Student: Which surface of the target does this antibody Fv cover? The target is a bacterial PemK/MazF family toxin from a type II toxin-antitoxin system.

Target: MTNYNPGDIVLAPFPFSDLKTKKLRPVLVLANIVFDKKRRLYPVAMVTSQIDSGFIEGDTLLEDWEKSGLLYPSKVRLGKLVTIEHEIIVKKIGTLSSNDSINISRSLKKIFQSWL

Starting design: VH: EVQLVESGGGLVQPGGSLRLSCAASGFTFRNYWMSWVRQAPGKGLEWVANIGQSGSYTYYLDSLKGRFTISRDNAKNSLYLQMNSLRAEDTAVYYCARTPDDYEEEEPPWGQGTLVTVSS VL: DIQMTQSPSSLSASVGDRVTITCRASQGNSHGDAWYQQKPGKAPKLLLYATSYLESGVPSRFSGSGSGTDFTLTISSLQPEDFATYYCQQIKGGQVTFGQGTKVEIK

Modelled complex:
Amino acid sequence: MTNYNPGDIVLAPFPFSDLKTKKLRPVLVLANIVFDKKRRLYPVAMVTSQIDSGFIEGDTLLEDWEKSGLLYPSKVRLGKLVTIEHEIIVKKIGTLSSNDSINISRSLKKIFQSWL
Amino acid sequence: EVQLVESGGGLVQPGGSLRLSCAASGFTFRNYWMSWVRQAPGKGLEWVANIGQSGSYTYYLDSLKGRFTISRDNAKNSLYLQMNSLRAEDTAVYYCARTPDDYEEEEPPWGQGTLVTVSS
Amino acid sequence: DIQMTQSPSSLSASVGDRVTITCRASQGNSHGDAWYQQKPGKAPKLLLYATSYLESGVPSRFSGSGSGTDFTLTISSLQPEDFATYYCQQIKGGQVTFGQGTKVEIK
Repeated sequence: MTNYNPGDIVLAPFPFSDLKTKKLRPVLVLANIVFDKKRRLYPVAMVTSQIDSGFIEGDTLLEDWEKSGLLYPSKVRLGKLVTIEHEIIVKKIGTLSSNDSINISRSLKKIFQSWL
Repeated sequence: EVQLVESGGGLVQPGGSLRLSCAASGFTFRNYWMSWVRQAPGKGLEWVANIGQSGSYTYYLDSLKGRFTISRDNAKNSLYLQMNSLRAEDTAVYYCARTPDDYEEEEPPWGQGTLVTVSS
Repeated sequence: DIQMTQSPSSLSASVGDRVTITCRASQGNSHGDAWYQQKPGKAPKLLLYATSYLESGVPSRFSGSGSGTDFTLTISSLQPEDFATYYCQQIKGGQVTFGQGTKVEIK
């Protein structure tokens, strides 16, 4: 059983907008939550190549997108989160670089500052 | 009814230039990466260029870099390919397409193509 | 740049045959490959993406497999509408590369 770790970039059907469309997308694993010994939950953030289209708080450009297994220049939308089950994840395509991990950490802290 | 309609193809002499256009409708053009793909008569598909939403990011087939320029005008929902220093091997049908990736919810559309013939 | 090499370049088959087309990339990506079908005079049509995932509306007789740099398209029982040219495709580093194509002809 392969566990996914924070910072992993994986392909999964992102549950979204038109329930009739089921297409795989890259998402960023933010955490690995053990529900019980047989189930794991993964809070994930949207990854998108739509880097020129509109800013929302938490958008974080990935400087090392290619080394992380992404196909195009991409950003992470930390304002668009969902929790998915282990079984929905199709495969791991890469991992954030150290530099991008630092930038993601900063953005997460800013978004959740009122709770931290 | 997503549509991509290419135009600007034709007959041109070697060393000449052409500018291809692609008119997009039925979707929010400015939100998508766009591509030009070509196919020589009786040959396979060959990717030519990609362009990002604002035009800031462009990628080319290495052999075409410097001769071909992809551009877009989001106000006119239009994609362009400027082709300079044309050669006989550039003879092909040129397709406009939304760039394939895993971020789109539906099959990326293709145009019907416009023929470019480079011949003396 | 990525090179995509398909094998065979062409093949002849009868309706009902199992058809297998292979594709080798000079470099892999972590997403896998896509497969397109093209009929004469028409734009290419996406069949599979991420190696093994069928595009909506594509018959289940089409399947894909592979990993790393080696990919396979299989048609389990060839139908008359399946006589076409097939292309593998990969994206890496913002660049799109097609294989040279495999023409599937009626025997």

Tutor: Numbering sequentially along each chain, the heavy chain covers the target's Ser49 to Asp52, the light chain covers its Lys23, Leu24, Leu71, Val90 and Ile93, and both meet its Tyr72. Every structure and binding outcome here is a computed prediction, not a measurement.

Student: Is light Tyr49 to Gln with light Tyr53 to Pro an upgrade?

Tutor: No, a predicted downgrade. Light Tyr49 rests against the target's Lys23 and Leu24, and light Tyr53 against Leu24 and Val90. Removing both rings plausibly uncovers this greasy patch, but the variant's pose is too uncertain to say.

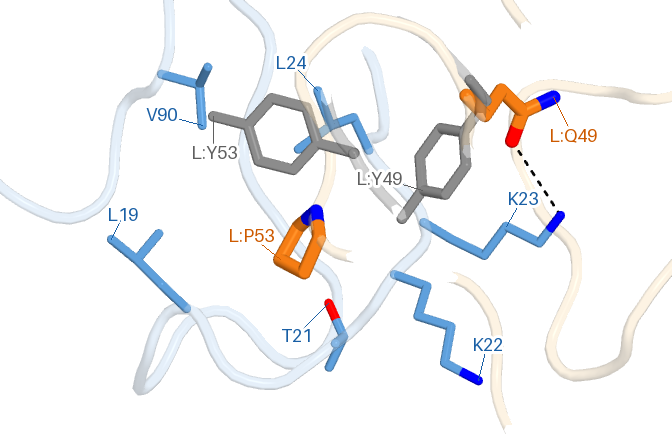
Light Tyr49 to Gln and Tyr53 to Pro near the target's Lys23, Leu24 and Val90, with old side chains gray, new ones orange and target residues blue. In every panel, a dashed line is a polar contact in that particular model; only those that persist from model to model count as bonds in the text.

Student: How would you categorise light Tyr53 to Leu with light Ile91 to Phe?

Tutor: Strongly affinity-reducing, by prediction. Light Ile91 sits against the target's Leu71 and Tyr72, where a ring may be too bulky. Again the pose is unreliable, so neither mutation can be singled out.

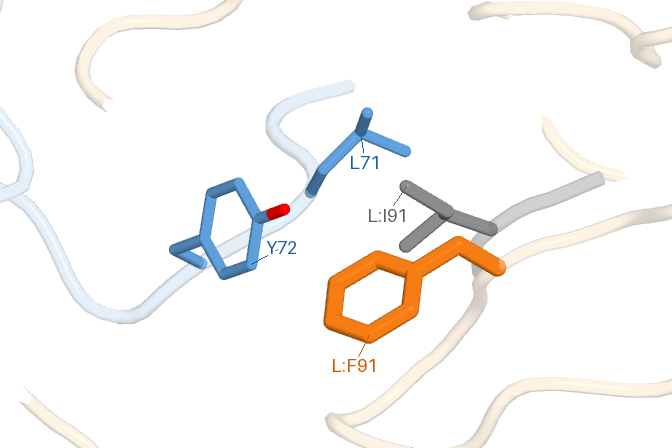
Light Ile91 to Phe beside the target's Leu71 and Tyr72.

Student: What would you expect heavy Gly52 to Ser with heavy Ser54 to Gly to do to binding?

Tutor: Probably strengthen it greatly, making this the running best. In CDR-H2, heavy Ser52 gains a hydrogen bond to the target's Asp52, while heavy Gly54 gives up a side-chain bond to that aspartate but keeps the backbone one. Heavy Gln53 adds bonds to the target's Ile51 and Asp52. Together, the mutations seem to fit the loop better around the carboxylate.

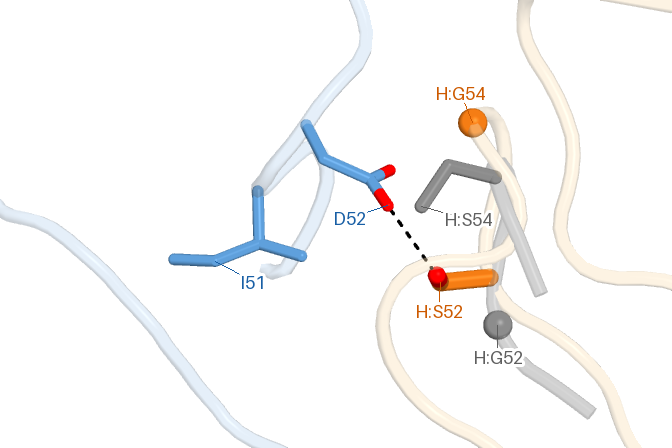
Heavy Gly52 to Ser and Ser54 to Gly beside the target's Ile51 and Asp52.

Student: How should heavy Ser52 to His with heavy Glu105 to Tyr rank against the running best?

Tutor: Far below it in predicted binding. The histidine still bonds to the target's Asp52, and the tyrosine reaches its Arg25, where the glutamate only grazed Thr21 and Lys23. But heavy Gln53 loses its recent gains, suggesting that histidine crowds the loop.

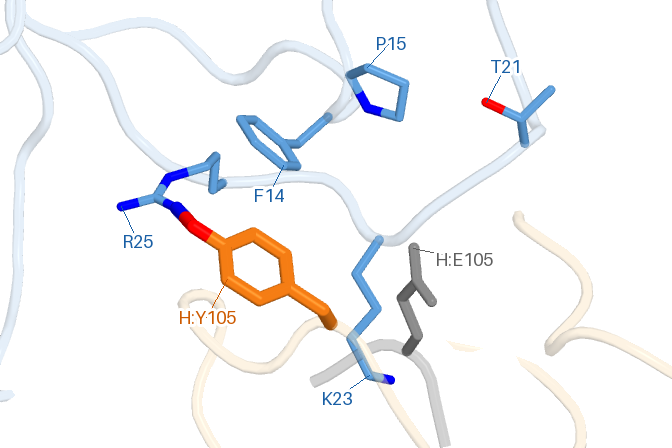
Heavy Glu105 to Tyr near the target's Thr21, Lys23 and Arg25.

Student: Does heavy Trp33 to Ser with heavy Tyr59 to Phe improve binding?

Tutor: No, predicted binding gets worse. The tryptophan bonds to the target's Ser49 backbone and lies against Tyr72 and Pro73; serine holds none of these. Phenylalanine preserves the tyrosine's contact with Pro73, so losing tryptophan is the likelier cause.

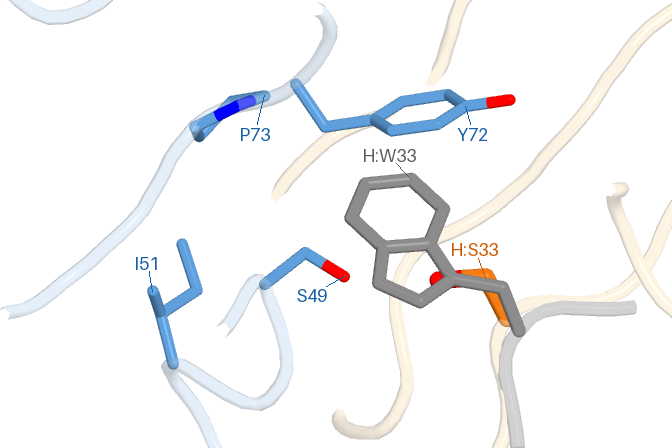
Heavy Trp33 to Ser near the target's Ser49, Tyr72 and Pro73.

Student: Is heavy Ser52 to Lys with heavy Gln53 to Asn an upgrade?

Tutor: No, a large predicted downgrade. Lysine might seem suited to the target's Asp52, yet it finds no stable contact. The shorter asparagine drops glutamine's bonds to the target's Ser49, Ile51 and Asp52, and heavy Gly55 and Ser56 also release Asp52. Loop fit apparently matters more than opposite charge.

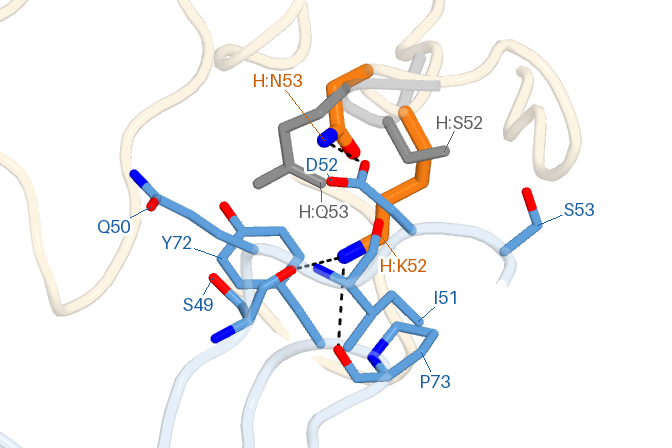
Heavy Ser52 to Lys and Gln53 to Asn near the target's Ser49 to Ser53.

Student: Which category fits heavy Gln53 to Asp with heavy Glu104 to Thr?

Tutor: Affinity-enhancing in the model, and this becomes the running best. Heavy Asp53 gives up the bond to the target's Ser49 but bonds to the backbone of Ile51, Asp52 and Ser53, plus the Ser53 side chain. That may outweigh sitting near the target's negative Asp52. Heavy Asn31 also gains a bond to the target's Gln50. Heavy position 104 only brushes the target's Lys23 either way, though its contribution is not isolated.

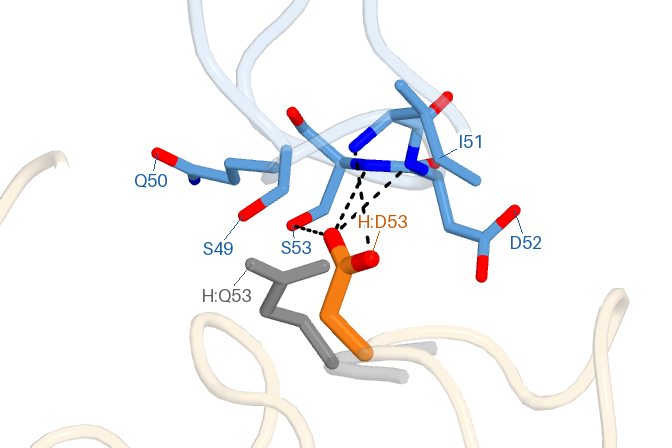
Heavy Gln53 to Asp beside the target's Ser49 to Ser53.

Student: What should heavy Asp101 to Thr with light Gln95 to Lys do to binding?

Tutor: Probably strengthen it, so both carry forward into the running best. The aspartate has no steady contact, whereas threonine, with its methyl group, settles against the target's Tyr72. Neighbouring heavy Asp102 gains bonds to the target's Ser49, and heavy Glu105 reaches its Phe16. Light position 95 has no lasting contact before or after, though its charge change could matter.

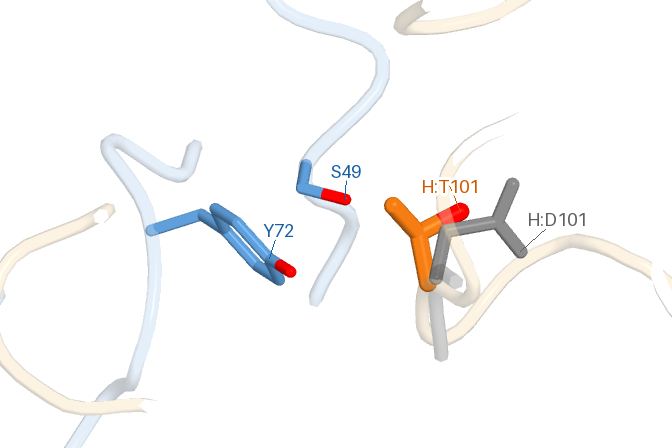
Heavy Asp101 to Thr near the target's Ser49 and Tyr72.

Student: Where does heavy Glu105 to Asp with light Ser30 to Ile rank?

Tutor: About level in predicted binding, so the running best stands. The shorter aspartate loses the target's Phe16 and Ser17 but also leaves its like-charged Asp18. Isoleucine trades a bond to the target's Gly69 for packing against Lys91. These changes may cancel.

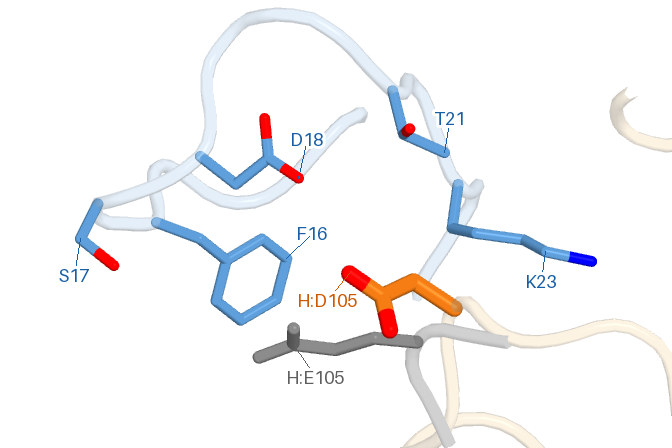
Heavy Glu105 to Asp near the target's Phe16, Ser17 and Asp18.

Student: Does heavy Gly54 to His with heavy Pro100 to Thr improve binding?

Tutor: No, it is predicted to weaken it. Histidine leans on the target's Asp52 and Ser53 but loses glycine's backbone bond to Asp52. In CDR-H3, threonine loses proline's backbone bond to the target's Tyr72. Both replaced residues shape loops, so either mutation could disturb the backbone.

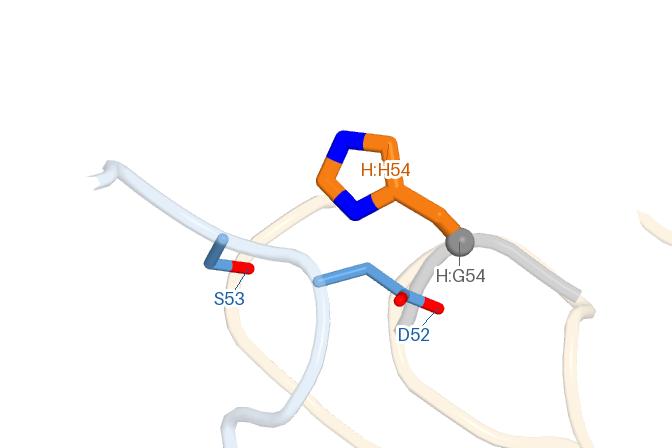
Heavy Gly54 to His beside the target's Asp52 and Ser53.

Student: Is heavy Tyr103 to Gln with light Asn29 to Met an upgrade?

Tutor: No, more of a predicted sidegrade, and neither is kept. Tyrosine lies against the target's Ser49 and Gln50, while glutamine hydrogen-bonds to both, which suits that polar stretch. Methionine loses asparagine's contact with the target's Leu71, perhaps offsetting any gain.

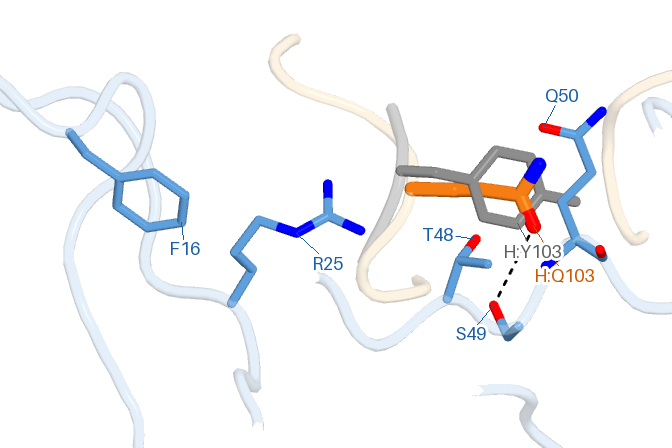
Heavy Tyr103 to Gln beside the target's Ser49 and Gln50.

Student: How would you classify heavy Gly54 to Tyr with light Tyr53 to Leu?

Tutor: Sharply affinity-reducing, as modelled. The new tyrosine keeps the backbone bond to the target's Asp52 and adds packing there and at Ser53, while leucine still touches its Leu24 and Val90. These contacts hardly explain the drop, though elsewhere heavy Arg30, Pro100 and Glu105 lose hydrogen bonds.

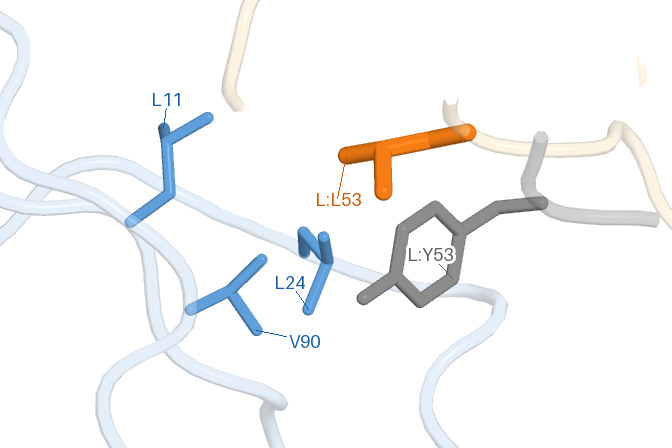
Light Tyr53 to Leu near the target's Leu11, Leu24 and Val90.

Student: What do you expect from heavy Asn31 to Thr with light Ser30 to Arg?

Tutor: Probably no real change in binding, so the running best stays. Threonine still touches the target's Gln50 but loses bonds to it and Ser53. Arginine drops the bond to the target's Gly69 while retaining Lys91 and Ile93. The lost bonds may be worth little, since water could satisfy those groups instead.

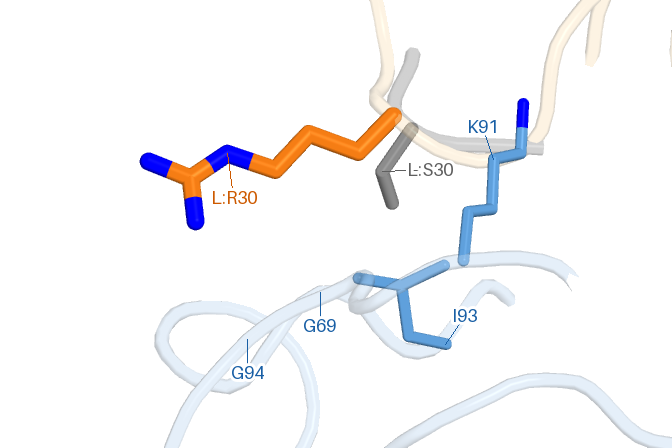
Light Ser30 to Arg near the target's Gly69, Lys91 and Ile93.

Student: How does heavy Ser52 to Ile with light Gly94 to Ser rank against the running best?

Tutor: Far below it, according to the prediction. Isoleucine touches the target's Ile51 and Asp52 but has no hydroxyl for the carboxylate. In CDR-L3, serine loses glycine's backbone-to-backbone bond with the target's Leu71 and only skims that area. Either loss could be responsible.

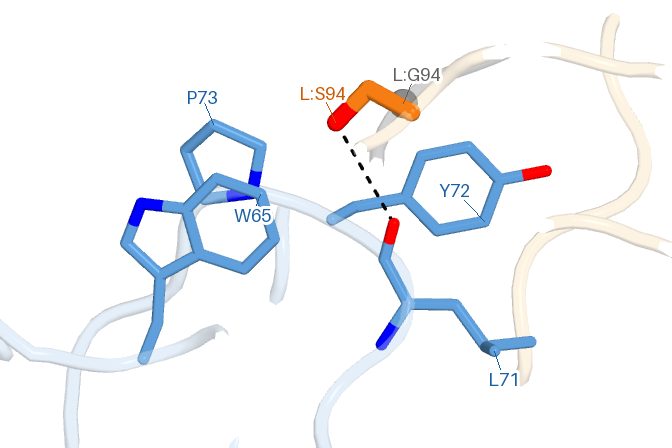
Light Gly94 to Ser near the target's Trp65, Leu71, Tyr72 and Pro73.

Student: Which design is best overall?

Tutor: The one carrying heavy Gly52 to Ser, Gln53 to Asp, Ser54 to Gly, Asp101 to Thr and Glu104 to Thr, plus light Gln95 to Lys. It is predicted to bind far better than the start, with a confidently modelled interface.

Final design: VH: EVQLVESGGGLVQPGGSLRLSCAASGFTFRNYWMSWVRQAPGKGLEWVANISDGGSYTYYLDSLKGRFTISRDNAKNSLYLQMNSLRAEDTAVYYCARTPTDYTEEEPPWGQGTLVTVSS VL: DIQMTQSPSSLSASVGDRVTITCRASQGNSHGDAWYQQKPGKAPKLLLYATSYLESGVPSRFSGSGSGTDFTLTISSLQPEDFATYYCQQIKGGKVTFGQGTKVEIK

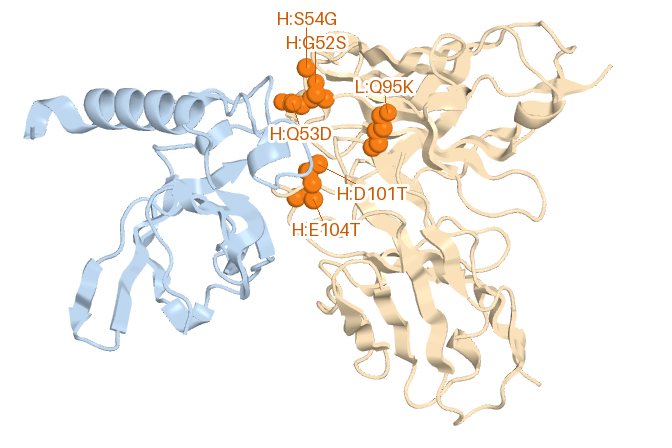
The whole final complex, with the target pale blue, the binder pale orange and side chains differing from the start as orange spheres.

Student: So what does this target want from a binder?

Tutor: The predictions favor a compact, polar loop around the target's Asp52 and Ser53: heavy Ser52, Asp53 and Gly54, supported by bonds from heavy Gly55 and Ser56. They favor heavy Trp33 and Thr101 against the target's Tyr72, light Ile91 and Gly94 at its Leu71, and light Tyr49 and Tyr53 over its Leu24. In the final model, heavy Asp102 and light Glu55 also form salt bridges with the target's Arg25 and Lys23, respectively.

Heavy positions 31 and 103 and light positions 29 and 30 look more tolerant. The predictions argue against larger side chains at heavy 52 or 54, shrinking heavy Trp33, and replacing the light-chain tyrosines. Every variant pairs two mutations, so these single-position preferences remain inferences.